Shaping a minibinder against a bacterial gamma-glutamylcyclotransferase

The target is a bacterial gamma-glutamylcyclotransferase, and the sequence used here may represent just one domain of the protein.

Target sequence: MAAHLFVYGSLRDPAVQRGLFGRAVEGTPDALPGYRLGEVTITDAAAIAASGTAGHRILRRSDEPQARVEGLVLHLTDAELATADDYEVDDYARIAVTLESGNEAFVYAAAGETH

The binder is a helical miniprotein of 94 residues, starting from this sequence: SMREYLQRVINALMEKAEPSVEKYLNAPGASDDLKEIVLLHYALMRLMLSQAMDSLIRKGKSTEEIVRSLEEKAERIMAHQEAIFRSLREAELQ

The site spans two helical stretches of the target and the loops that follow them. One side runs from Ala15 to Gly22 and includes Arg18, Gly19, Leu20 and Phe21. The other runs from Thr83 through Tyr87 to Asp91 and is rich in acidic side chains.

All structures and effects on binding described here come from a prediction model, not from laboratory measurements. Each step alters the parent sequence, meaning the best design so far, and is judged against it.

1. What does K59E, a charge reversal in the binder's second helix, do? It is expected to hurt. The model cannot place the binder reliably with either Lys59 or Glu59, so there are no contacts to explain the difference. The starting design remains the parent sequence.

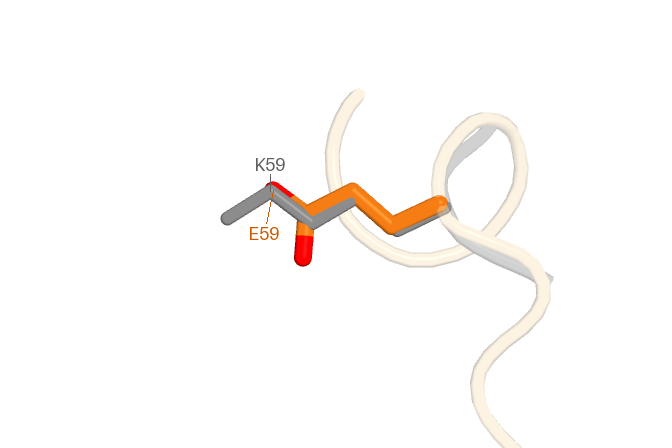
Close-up of K59E, with no target residue near enough to draw; in these views the old side chain is gray, the new one orange and target residues blue. Each close-up shows one of several predicted models, with close polar atoms joined by dashes; the text counts only contacts that most of the models share.

2. Does it matter if D33E lengthens an acidic side chain in the same helix? The change is a predicted gain and is kept. The binder now takes up a defined position, with Glu33 just grazing the target's Arg18. An extra methylene may bring the negative charge closer to that arginine, though so faint a contact is only a partial explanation.

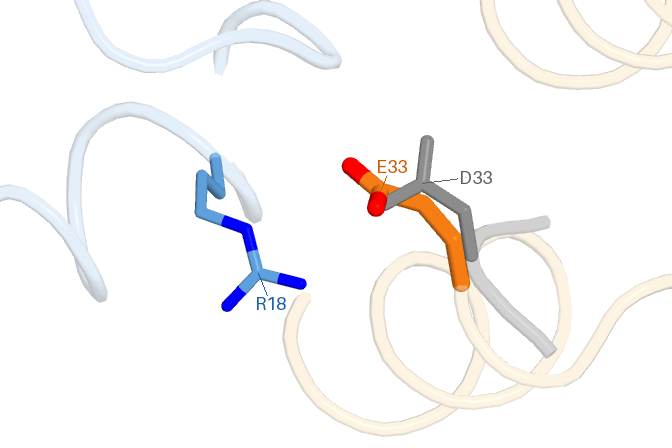
D33E, shown with the target's Arg18.

3. How does M48R fare, midway along the second helix? It is predicted to destabilize the complex severely, and it is dropped. Met48 rests against the target's Asp86 and Tyr87, whereas the Arg48 variant has no dependable placement. A nearby aspartate might seem to invite arginine, but this spot probably needs nonpolar packing more than a charge.

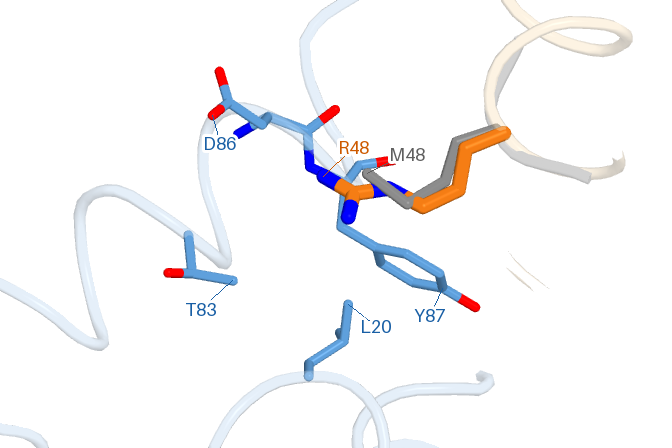
M48R, overlaid beside target residues Leu20, Thr83, Asp86 and Tyr87.

4. What about arginine one turn further along, with Q51R? This is expected to help, and it joins the parent sequence. Gln51 has no consistent partner, while Arg51 brushes the target's Tyr87, Glu88 and Val89. The contacts are light, but a long, positive side chain plausibly suits this acidic loop.

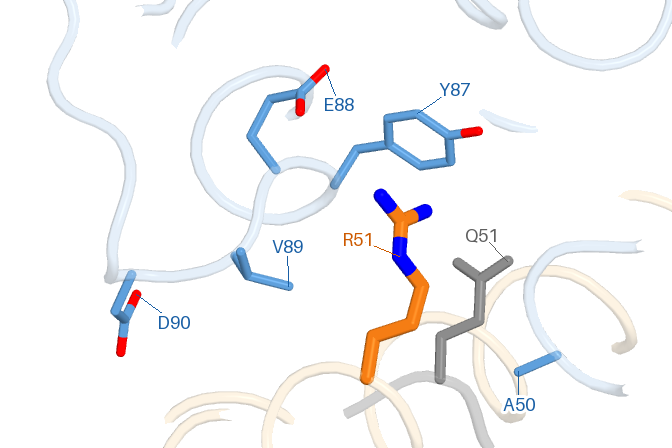
Q51R near target residues Tyr87, Glu88, Val89 and Asp90.

5. What happens when E33W puts a large aromatic ring at position 33? The variant ranks worse, so Glu33 stays. Trp33 lies against the target's Arg18 more fully than the glutamate does, but the binder's Glu36 loses its own packing with that arginine. The ring may simply displace a useful neighbor while also removing a favorable negative charge.

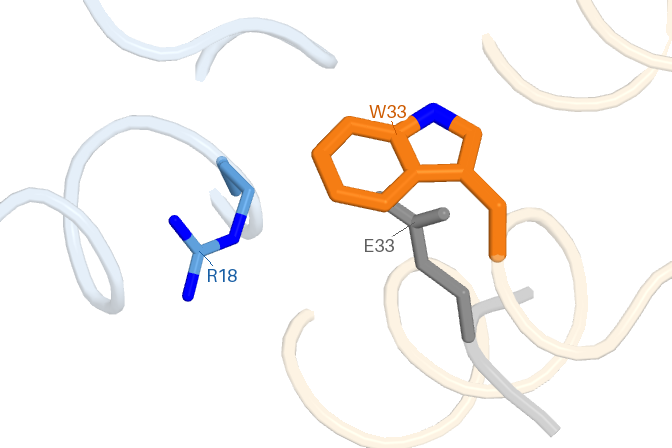
E33W and the target's Arg18.

6. Is one positive residue equivalent to another in R58K? The swap is a predicted loss and is set aside. Arg58 forms a salt bridge with the target's Asp91, but Lys58 finds no lasting partner. A new contact between the binder's Leu47 and the target's Ala47 evidently does not compensate. Arginine's greater reach and broad guanidinium group probably make the pairing easier.

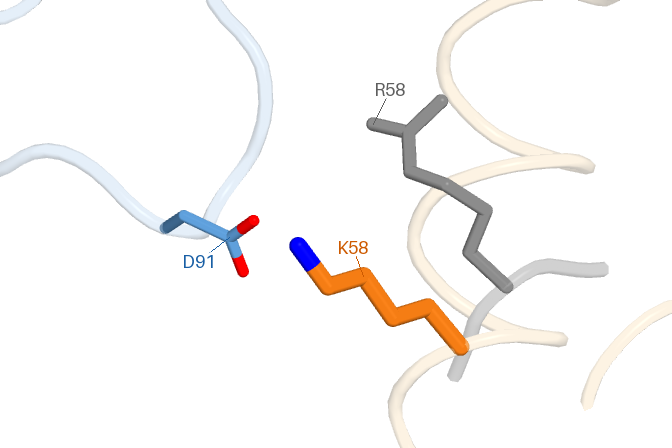
R58K, drawn with Asp91 of the target.

7. How does the design respond to S55K, which adds a positive charge? The change is predicted to be deleterious, and Ser55 is retained. The serine hydrogen-bonds to the target's Asp91, while Lys55 leans against that residue and forms a salt bridge. That looks attractive locally, but the binder's Met48 loses a contact it has in the parent sequence, with the target's Leu20. The longer side chain may nudge the helix away from its best fit.

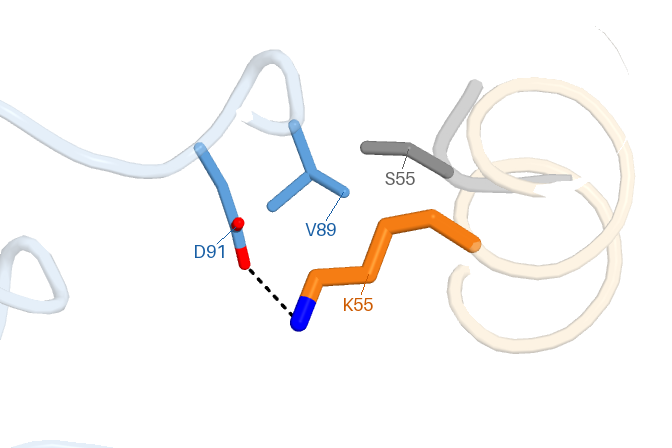
S55K alongside target residues Val89 and Asp91.

8. What follows from K59Y, which trades a charge for a ring? It is predicted to be neutral, and the parent sequence is unchanged. Lys59 and Tyr59 both sit against the target's Asp91. In this background, a positive charge at position 59 appears dispensable.

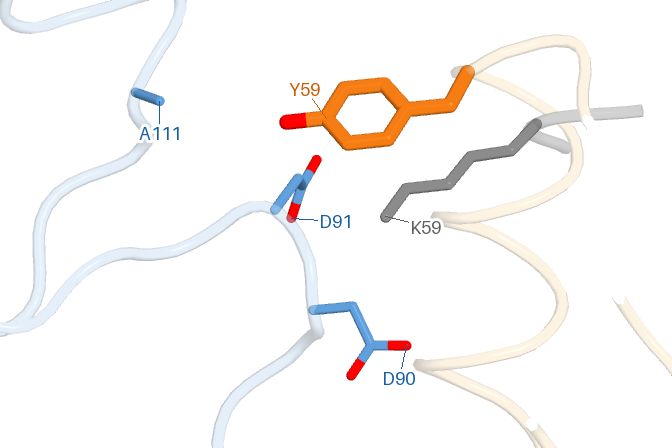
K59Y with the target's Asp90, Asp91 and Ala111.

9. What comes of pairing K59R with L88Q, in the binder's third helix? Together they give a large predicted loss, and neither is kept. In the parent sequence, Lys59 contacts the target's Asp91 and Leu88 just reaches its Gly22. The variant cannot be docked with confidence. Position 59 tolerates tyrosine, which casts some suspicion on losing the nonpolar leucine, but the two effects cannot be separated.

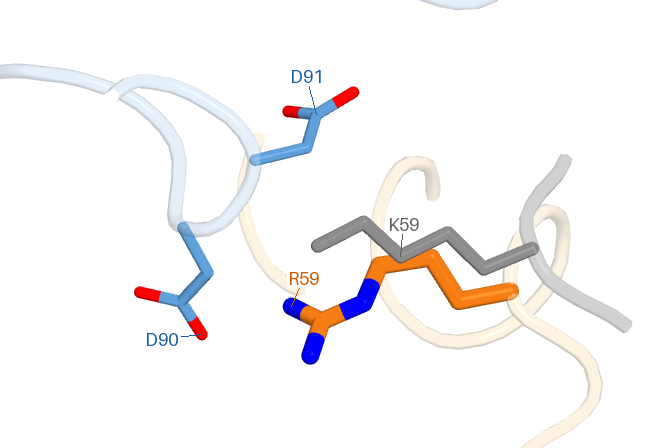
K59R near the target's Asp90 and Asp91.

10. Can leucine stand in for methionine in M48L? The variant ranks far worse and is discarded. Met48 nestles among the target's Leu20, Asp86 and Tyr87, and with Leu48 the model no longer settles on a binding mode. Being hydrophobic is apparently not enough: the shorter, branched leucine may be unable to follow the same path.

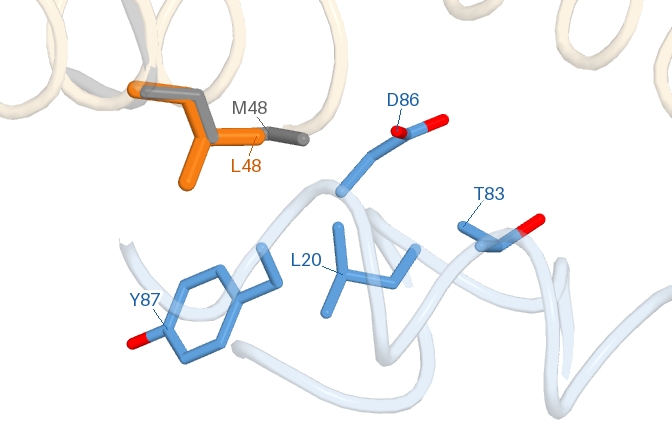
M48L, overlaid beside Leu20, Thr83, Asp86 and Tyr87 of the target.

11. And what does an aromatic side chain do there, in M48Y? It is expected to hurt badly, so Met48 stays. The packing with the target's Leu20, Asp86 and Tyr87 again gives way to an uncertain placement. With charged, branched and aromatic replacements all faring poorly, the likeliest reading is that this space needs methionine's slender, flexible, uncharged shape.

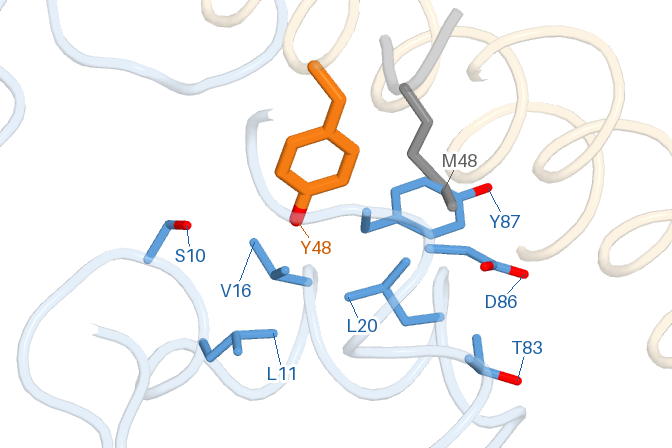
M48Y among target residues including Val16, Leu20, Asp86 and Tyr87.

12. What is the effect of shrinking a second-helix side chain with H41S? It is predicted to stabilize the complex and is carried forward. His41 lies against the target's Gly19, and Ser41 keeps that contact while adding a hydrogen bond to the glycine's backbone. Glycine leaves its backbone exposed, so a small hydroxyl-bearing residue can probably approach more closely than a ring.

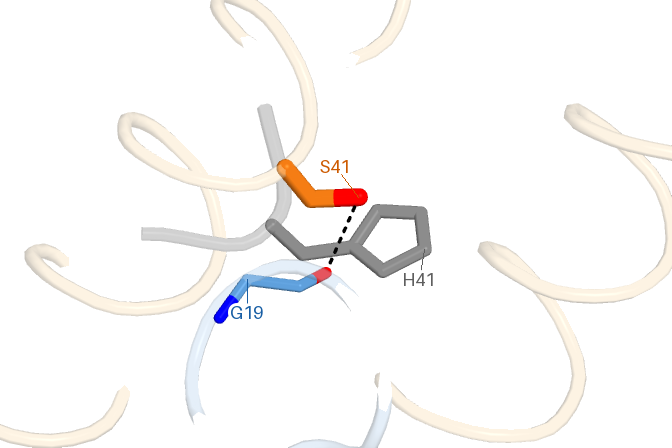
H41S opposite the target's Gly19.

13. How does H80R play out in the third helix? It ranks about the same and is not adopted. His80 contacts the target's Thr83 and hydrogen-bonds to Asp86. Arg80 lies along the target's Ala82 and Thr83 and bonds to Thr83 instead. Meanwhile, the binder's Arg51 gains a hydrogen bond to the target's Tyr87 backbone and a salt bridge with its Glu88. These rearrangements bring no net predicted benefit.

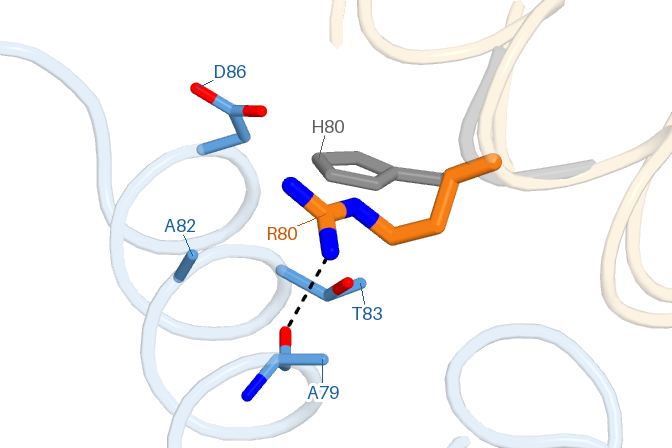
H80R with target residues Ala79, Ala82, Thr83 and Asp86.

14. What do H80W and I84L do together? The pair is predicted to be beneficial, and both enter the parent sequence. Trp80 preserves histidine's contact with the target's Thr83 and its hydrogen bond to Asp86, and also reaches Leu20. Leu84 keeps isoleucine's contact with the target's Phe21 and adds Gly22, while the binder's Arg51 settles against Val89. Tryptophan offers a ring NH on a larger nonpolar surface, which plausibly suits this mixed patch, but neither change can be credited alone.

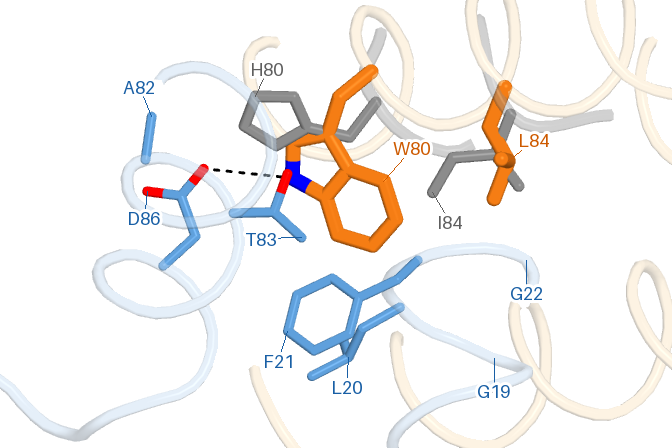
H80W and I84L, with target residues including Leu20, Phe21, Gly22, Thr83 and Asp86.

15. Where does combining R51T with L88N lead? The result is a steep predicted loss, and both are dropped. Thr51 gives up arginine's contact with the target's Val89 and finds no replacement. Asn88, like Leu88, only skims the target's Gly22, and the binder's Ile37 loses its packing with Arg18. Either change could be responsible, though this echoes step 9, where the binder's Leu88 also becomes a polar amide.

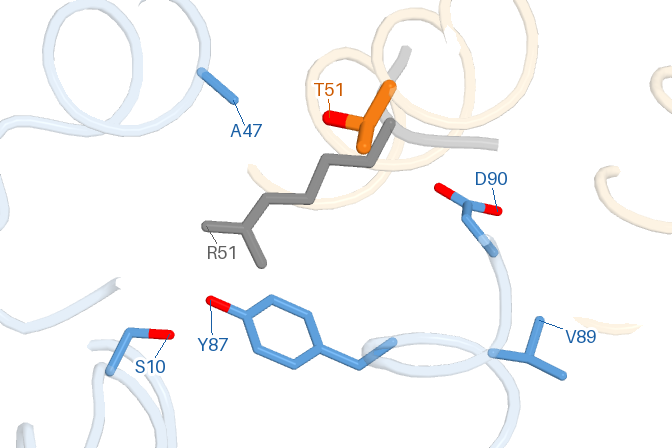
R51T near target residues including Tyr87, Val89 and Asp90.

16. How do two conservative swaps, E36D and W80Y, compare with the parent sequence? They are expected to hurt and are not kept. Asp36 retains the salt bridge with the target's Arg18 but lacks glutamate's packing against it. Tyr80 still meets the target's Thr83 but loses both Leu20 and the hydrogen bond to Asp86. Each side chain does less than the one it replaces, so both may contribute.

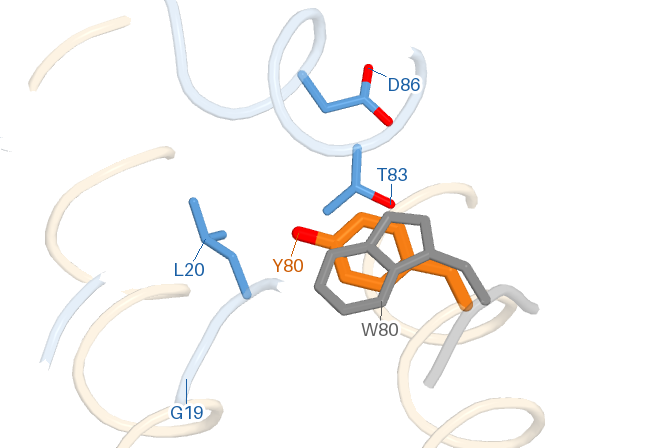
W80Y with the target's Gly19, Leu20, Thr83 and Asp86.

The best design overall comes from step 14 and carries D33E, H41S, Q51R, H80W and I84L. It ranks far better than the start, and its interface is predicted with confidence.

Final sequence: SMREYLQRVINALMEKAEPSVEKYLNAPGASDELKEIVLLSYALMRLMLSRAMDSLIRKGKSTEEIVRSLEEKAERIMAWQEALFRSLREAELQ

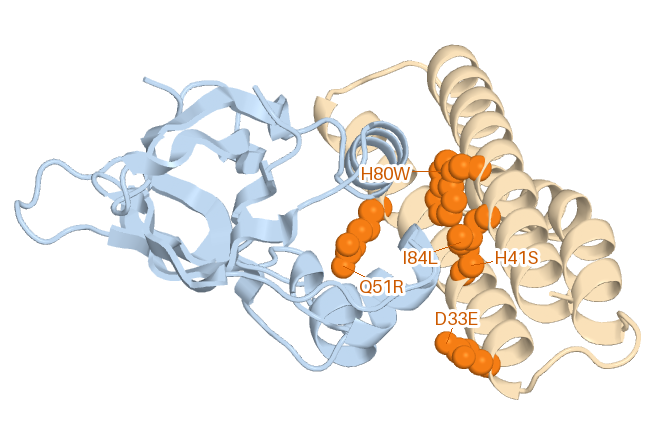
The whole final complex, with the target pale blue, the binder pale orange and side chains that differ from the start as orange spheres.

So what does this target want from a binder? At the center, the predictions favor closely fitted nonpolar side chains. The binder's Met48, against the target's Asp86 and Tyr87, tolerates none of the replacements tried. Ile37, Leu40 and Leu44 cover the target's stretch from Ala15 to Gly22, although they are never varied. A small hydrogen-bonding Ser41 suits the target's Gly19. On the third helix, Trp80 and Leu84 are favored as a pair, spanning the target's Leu20 to Gly22, Thr83 and Asp86.

Around that center, the predictions favor complementary charges of suitable length. Glutamates at binder positions 33 and 36 go with the target's Arg18, with Glu36 making the salt bridge. On the acidic side, the binder's Arg51 rests on Val89, and its Ser55, Arg58 and Lys59 converge on Asp91. Its Lys73 and Arg76 engage the backbone and side chain of Asp86, respectively.

The predictions argue against arginine, leucine or tyrosine at binder position 48, tryptophan at 33, lysine at 55 or 58, and glutamate at 59. Polar replacements for the binder's Leu88 deserve caution, though they appear only in paired changes. A new salt bridge or a bulkier contact is not automatically a predicted gain, especially when a neighboring residue loses its packing.